Client: My target is the regulatory protein RecX from Megasphaera, possibly just one domain: MINKEVYGKALRYLQVRFLSEGELVQKLNRYGAVEGDIAAVINKLKQERFIDDQRLALAVAEQYMKKKQYGRLYIVHKLKRRYLPIPSILSSLNERDIACQLVKKKFLQDDVDKKKIARYLTNRGFSVSIISEILHEYLY

My starting minibinder is: DLIEELEELFDEYKEIKRELESDEDFNIEDADEFDEIEEILDQYRRLRRAGMSEEELREFLQEARKDIRSGIQELREALDELNN

This is the structural model for those sequences.
């Protein structure tokens, strides 16, 4: 039997934003719901398609990729923090092009410090191989 | 009222976001709360554009306020660490 109070609370959380299964479990735990009630509510919400981790992961990854502001590791971090799988579309991210454009906008050629470029790109989640490629361009 | 309070929280969030993103030591872990708050802001805008009143949105506004306050607190802690 479904606990109606827990189910209603879960629906209110989902009204605010789309949530992964893992995120919703965390919110229901903080609310004080017992484990058995949470499990039953989660199963019901999955059957009703109110939560769908595969679809949410795709939507999240696509939004970050469209911004052209982040490397692959940034997007992977965001997905993992939300308890989401990593969709295959992420392999199509053109990290080199994005990183190159970001560096051109952020740094002047004559004032280039490769340590600052590397830190800037690392903090935005670009892979080590991409950072190395960018730094080689600015050395020569 | 709840709408006014929520809009003040959005303004506070935007200022903190500007400060964090301008810092050279800013990293991906400091930005974890931006996307949650941005999604709540987008949902709020959609519901208001649909003509929903504060009374019709009361439960949404109460939960959104709670989530945004928690997110802003985490962002302020991150900003304080960067300044120290």

How does it sit?

Consultant: Every structure and outcome here is a computational prediction, not an assay result. The binder lays a loop and its second and third helices against a mostly helical, positively charged surface. Its acidic side chains pair with target lysines and arginines, while its Ile40 and Phe60 rest against target Val16. Each step alters the parent sequence, meaning the best binder so far.

Client: What happens with p.Glu24Lys and p.Phe60Ala?

Consultant: Predicted affinity falls sharply, leaving no reliable pose. Loop residue Glu24 pairs with target Arg119, which lysine could repel, and alanine removes the helix 3 ring covering target Val16. Either could be responsible.

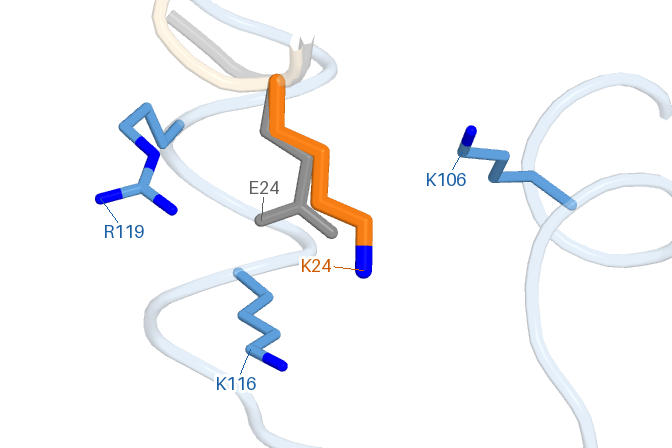
Overlaid on the parent pose, p.Glu24Lys appears near target Lys116 and Arg119, with old side chain gray, new orange and target blue. Dashes in these pictures mark polar contacts in a single prediction; the text follows the consensus of the predictions, so the two can differ.

Client: And p.Phe26Tyr with p.Glu36Pro?

Consultant: The calculation strongly disfavors them and finds no dependable placement. The loop's Phe26 only grazes target Asn123, while Glu36 leans on target Arg17. Proline may distort helix 2, though its effect isn't isolated.

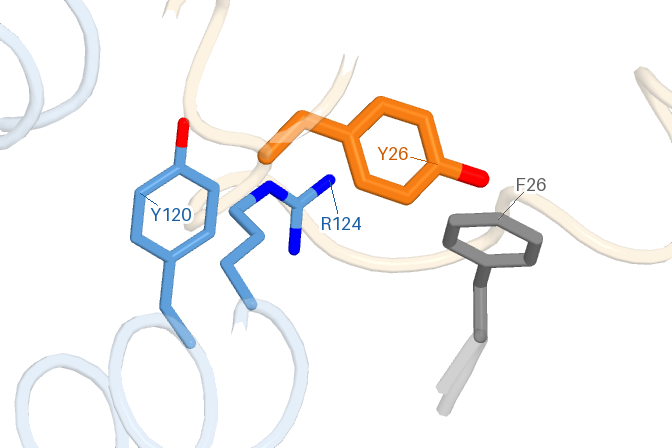
Overlaid on the parent pose, p.Phe26Tyr appears with target Tyr120 and Arg124.

Client: What about p.Glu24Asp and p.Ile28Pro, both in the loop?

Consultant: The ranking hardly moves, so the parent sequence stays. Shorter Asp24 loses the salt bridge to target Arg119. Pro28 keeps isoleucine's contact with target Tyr74 but not Arg124, while binder Glu29 settles against target His77.

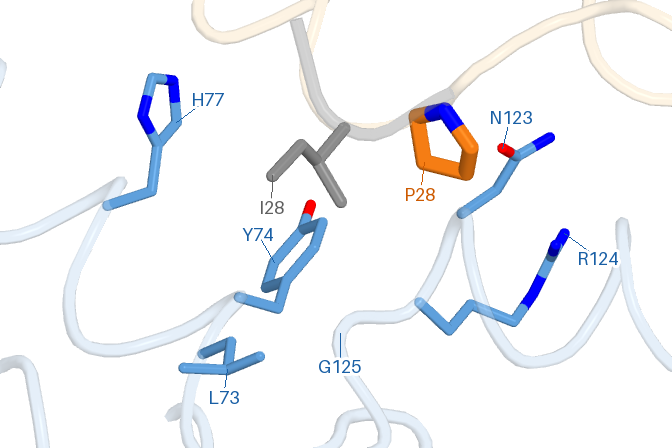
The replacement p.Ile28Pro is shown with target Tyr74, His77 and Arg124.

Client: Suppose p.Ile28Pro comes with p.Glu29Met?

Consultant: The modelled interface improves, and both enter the parent sequence. Where glutamate skims target His77, Met29 lies against it and Tyr74, its backbone hydrogen-bonding to target His77 and Lys78. Pro28 touches target Arg124 and also bonds to Lys78 through its backbone. Flexible, nonpolar methionine plausibly suits these rings, perhaps helped by a stiffer loop.

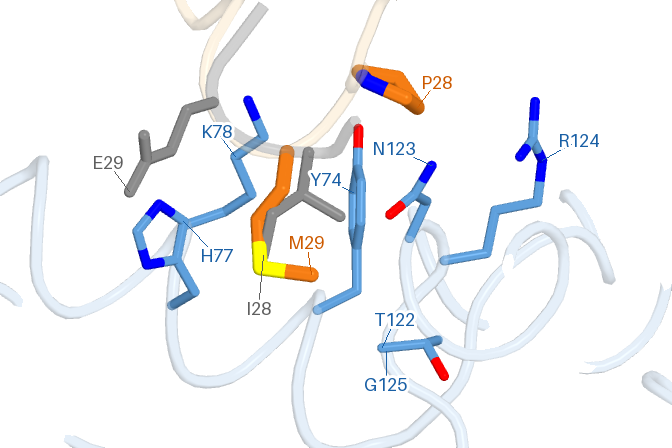
Here p.Glu29Met and p.Ile28Pro appear with target Tyr74, His77, Lys78 and Arg124.

Client: How do p.Phe26Met and p.Asp32Tyr fare?

Consultant: They rank far worse, with no trustworthy pose. In helix 2, Asp32 bridges target Lys78 and Arg81, which bulky, neutral tyrosine cannot replicate. Losing the binder's Phe26 ring may also matter.

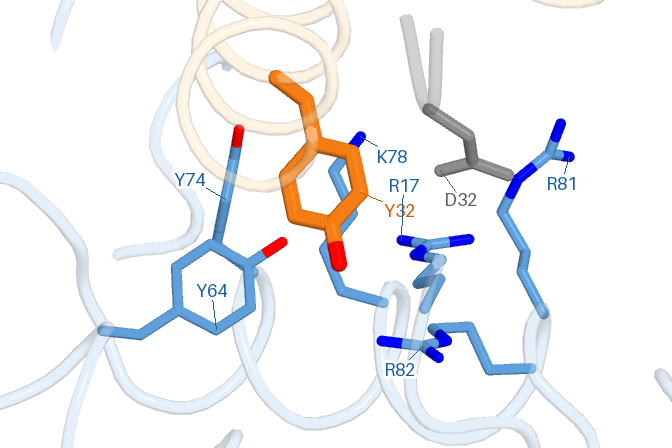
Overlaid on the parent pose, p.Asp32Tyr appears with target Lys78 and Arg81.

Client: What do p.Glu36Val and p.Asp67Glu do?

Consultant: They are predicted to boost binding and are carried forward. Val36 rests on target Arg17 as glutamate does, Glu67 in helix 3 preserves the salt bridge to target Lys27, and binder Glu63 gains contact with target Val16. The fit may be snugger, but neither replacement earns sole credit.

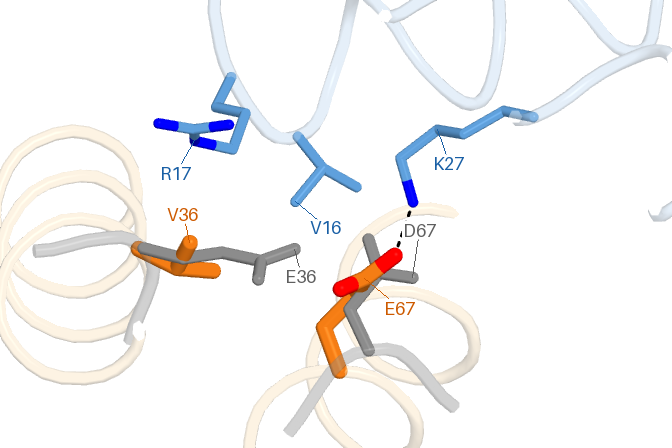
Here p.Asp67Glu and p.Glu36Val appear with target Val16, Arg17 and Lys27.

Client: And p.Glu39Phe with p.Glu67Ala?

Consultant: The modelled interface deteriorates severely, and the pose becomes uncertain. Glu39 in helix 2 pairs with target Arg17 and Arg82, and Glu67 with target Lys27. Removing both charges probably strips away important anchors.

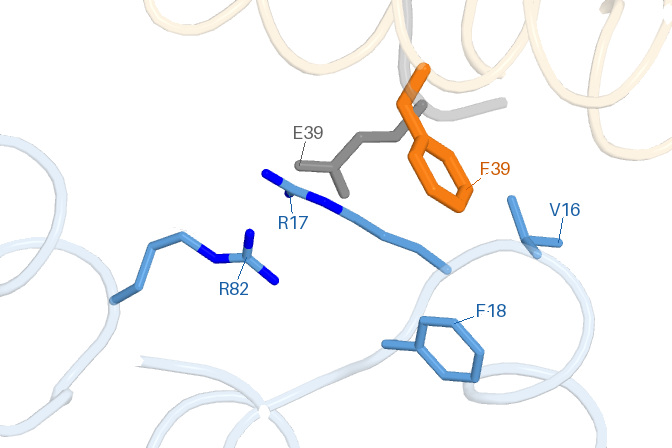
The replacement p.Glu39Phe is shown with target Arg17, Phe18 and Arg82.

Client: What about p.Glu19Gln and p.Glu59His?

Consultant: Predicted affinity is essentially unchanged, and neither is kept. Binder position 19, in helix 1, makes no lasting target contact either way. In helix 3, His59 lies against target Arg12, which glutamate only brushes.

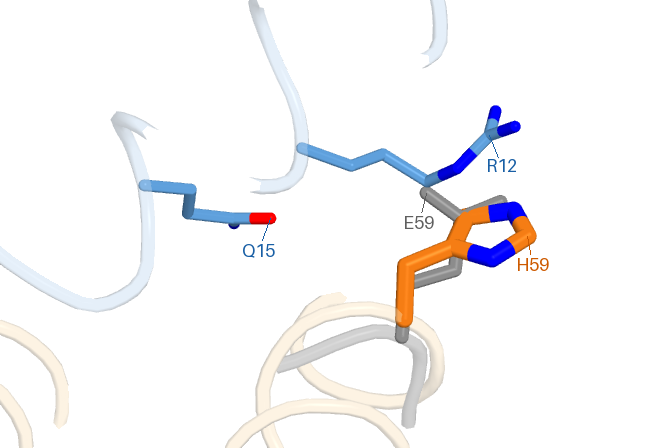
The replacement p.Glu59His is shown with target Arg12 and Gln15.

Client: How about p.Met29Leu and p.Asp42Asn?

Consultant: The calculation disfavors this pair. Leu29 still touches target Tyr74 and His77 and adds Asn123, but the backbone hydrogen bonds from binder positions 28 and 29 disappear. Branched leucine may seat the loop differently, although Asn42 in helix 2 also loses aspartate's faint contact with target Gln63.

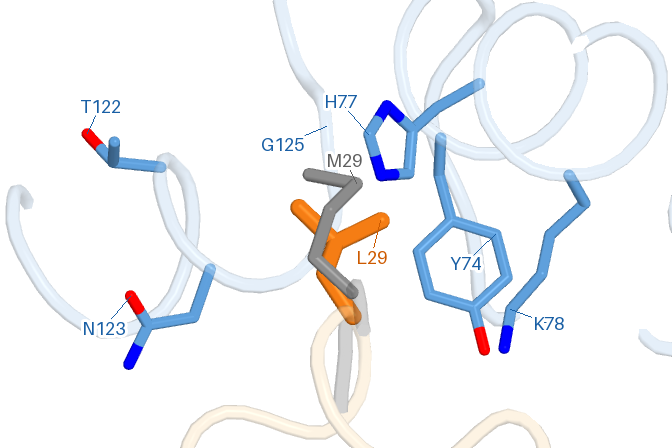
The replacement p.Met29Leu is shown with target Tyr74, His77, Lys78 and Asn123.

Client: And p.Phe26Met with p.Asp32Glu?

Consultant: Predicted affinity drops steeply, and no convincing pose emerges. Glutamate keeps the charge that Asp32 offers target Lys78 and Arg81, but may be too long. Alternatively, Phe26, despite merely grazing target Asn123 and Arg124, may shape the binder's loop.

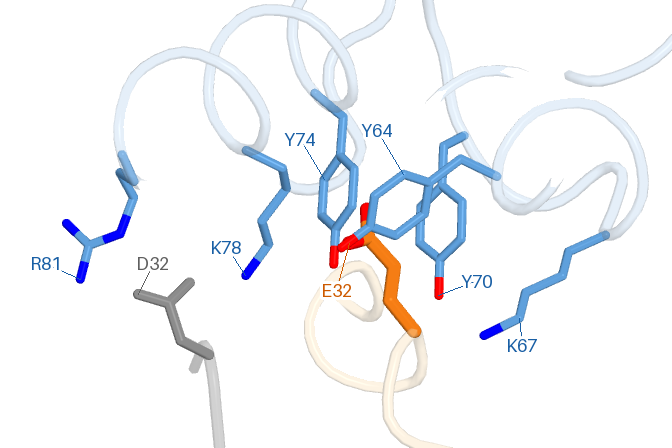
Overlaid on the parent pose, p.Asp32Glu appears with target Lys78 and Arg81.

Client: What comes of p.Ile40Val and p.Glu59His?

Consultant: They rank level with the parent sequence, which stays. Smaller Val40 in helix 2 still reaches target Val16, apparently preserving the nonpolar contact, and His59 again meets target Arg12.

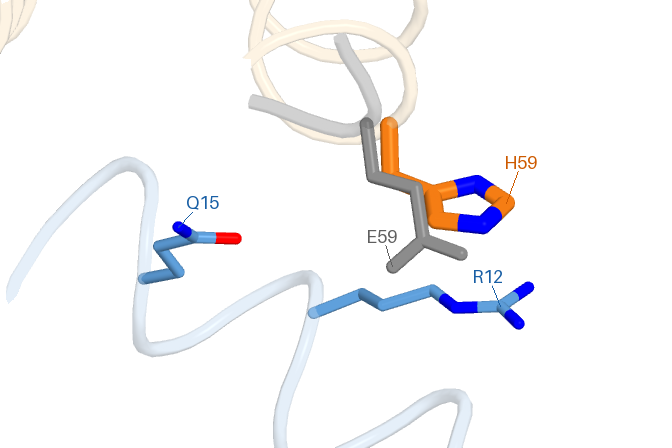
Target Arg12 and Gln15 are drawn beside p.Glu59His.

Client: And p.Glu24Asp with p.Phe34Ile?

Consultant: The calculation favors them, and both join the parent sequence. The contacts don't explain why. Asp24 gives up glutamate's salt bridge, by now with target Lys116, and neither Phe34 nor Ile34 in helix 2 steadily touches the target. Binder Pro28 and Asp35 even lose packing against target Asn123 and Tyr64, respectively.

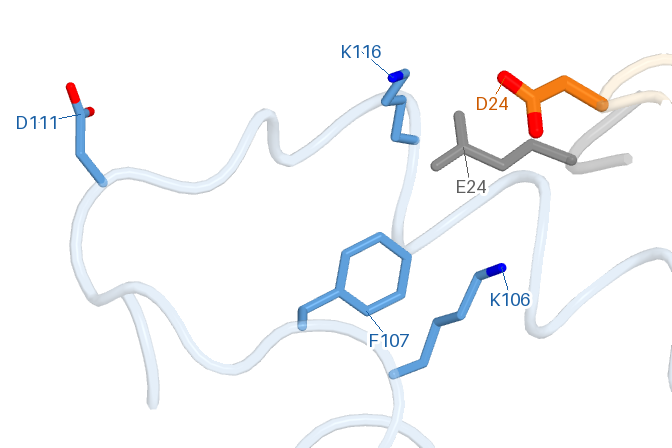
The replacement p.Glu24Asp is shown with target Lys106, Phe107, Asp111 and Lys116.

Client: What about p.Asp32Asn and p.Glu67Asp?

Consultant: They are predicted to diminish binding. Asn32 still hydrogen-bonds to target Lys78 and leans on Arg81, but forms salt bridges with neither. Asp67 retains its pairing with target Lys27, while binder Glu63 leaves target Val16. Lost charge is a likely cause, though the shorter acid may contribute.

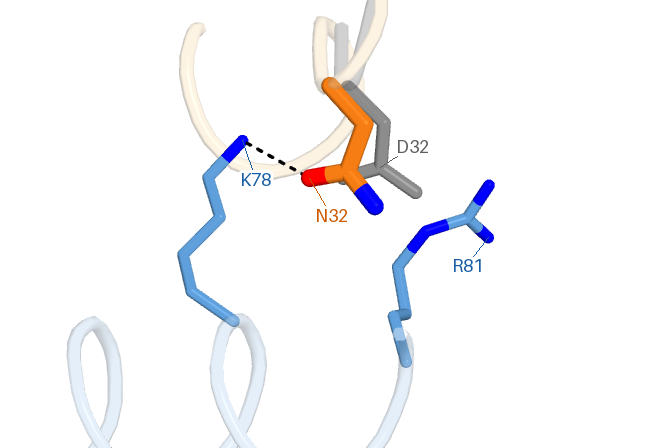
The replacement p.Asp32Asn is shown with target Lys78 and Arg81.

Client: And p.Pro28Ile with p.Ala64Gln?

Consultant: The variant ranks much worse and lacks a credible pose. Pro28 nestles against target Tyr74 and Arg124 and bonds to Lys78. Yet the starting binder docks with Ile28, so crowding by Gln64 in helix 3, where alanine just reaches target Val16, is also plausible.

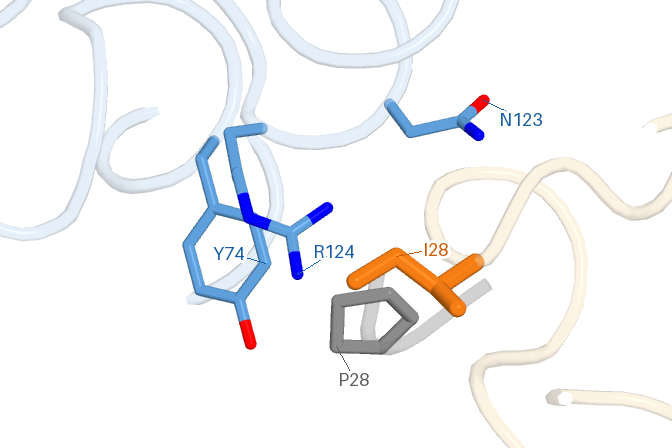
The replacement p.Pro28Ile is shown with target Tyr74, Asn123 and Arg124.

Client: How do p.Glu59His and p.Glu77Gly compare?

Consultant: The calculation is indifferent, so neither is adopted. His59 settles on target Arg12, while binder Glu63 loses target Tyr13 and Val16. Binder position 77, in helix 3, stays clear of the target.

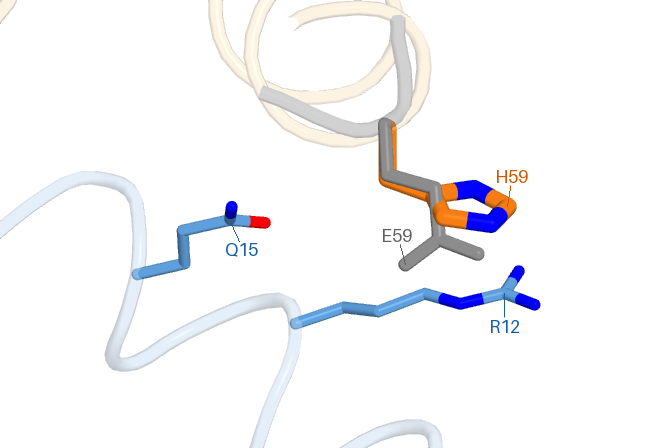
Here p.Glu59His appears alongside target Arg12 and Gln15.

Client: And p.Ile16Val with p.Glu59His?

Consultant: Predicted affinity holds steady, and the parent sequence stands. Binder position 16, in helix 1, remains outside the interface. His59 now also hydrogen-bonds to target Arg12. Binder Asp35 regains packing on target Tyr64, but binder Glu63 loses target Tyr13.

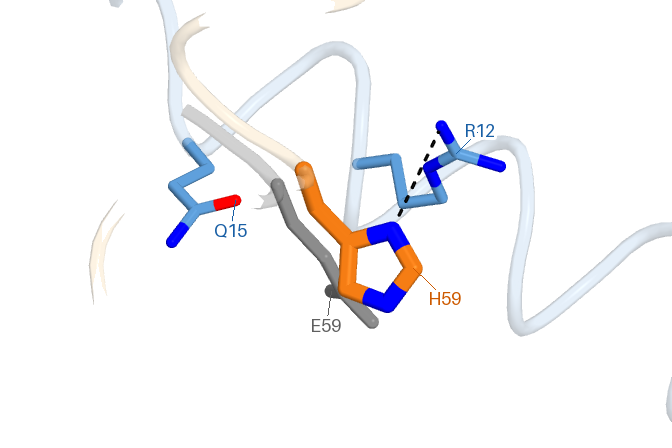
This view shows p.Glu59His with target Arg12 and Gln15.

Client: Which design ranks best overall?

Consultant: It carries p.Glu24Asp, p.Ile28Pro, p.Glu29Met, p.Phe34Ile, p.Glu36Val and p.Asp67Glu, and ranks far better than the start, with a confidently predicted interface.

Its sequence is: DLIEELEELFDEYKEIKRELESDDDFNPMDADEIDVIEEILDQYRRLRRAGMSEEELREFLQEARKEIRSGIQELREALDELNN

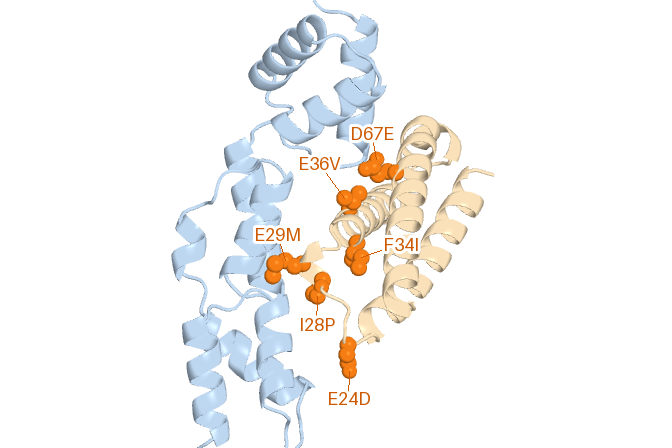
The whole final complex shows the target pale blue, the binder pale orange and side chains differing from the start as orange spheres.

Client: So what does this target want from a binder?

Consultant: The predictions favor acids facing its positive charges: binder Asp25 at target Arg119, Asp32 at Lys78 and Arg81, Asp35 at Lys78, Glu39 at Arg17 and Arg82, Glu63 at Lys9, and Glu67 at Lys27. They also favor nonpolar packing: binder Pro28 and Met29 around target Tyr74 and His77, with backbone bonds to Lys78, binder Val36 on target Arg17, and binder Ile40 and Phe60 over target Val16. Histidine at binder position 59 adds contact without evident gain.

The calculations argue against replacing binder Phe26, Asp32 or Met29, neutralizing Glu39 and Glu67, putting lysine at 24 or proline in helix 2, shrinking Phe60, or enlarging Ala64. Each warning comes from paired replacements, so individual blame remains an inference.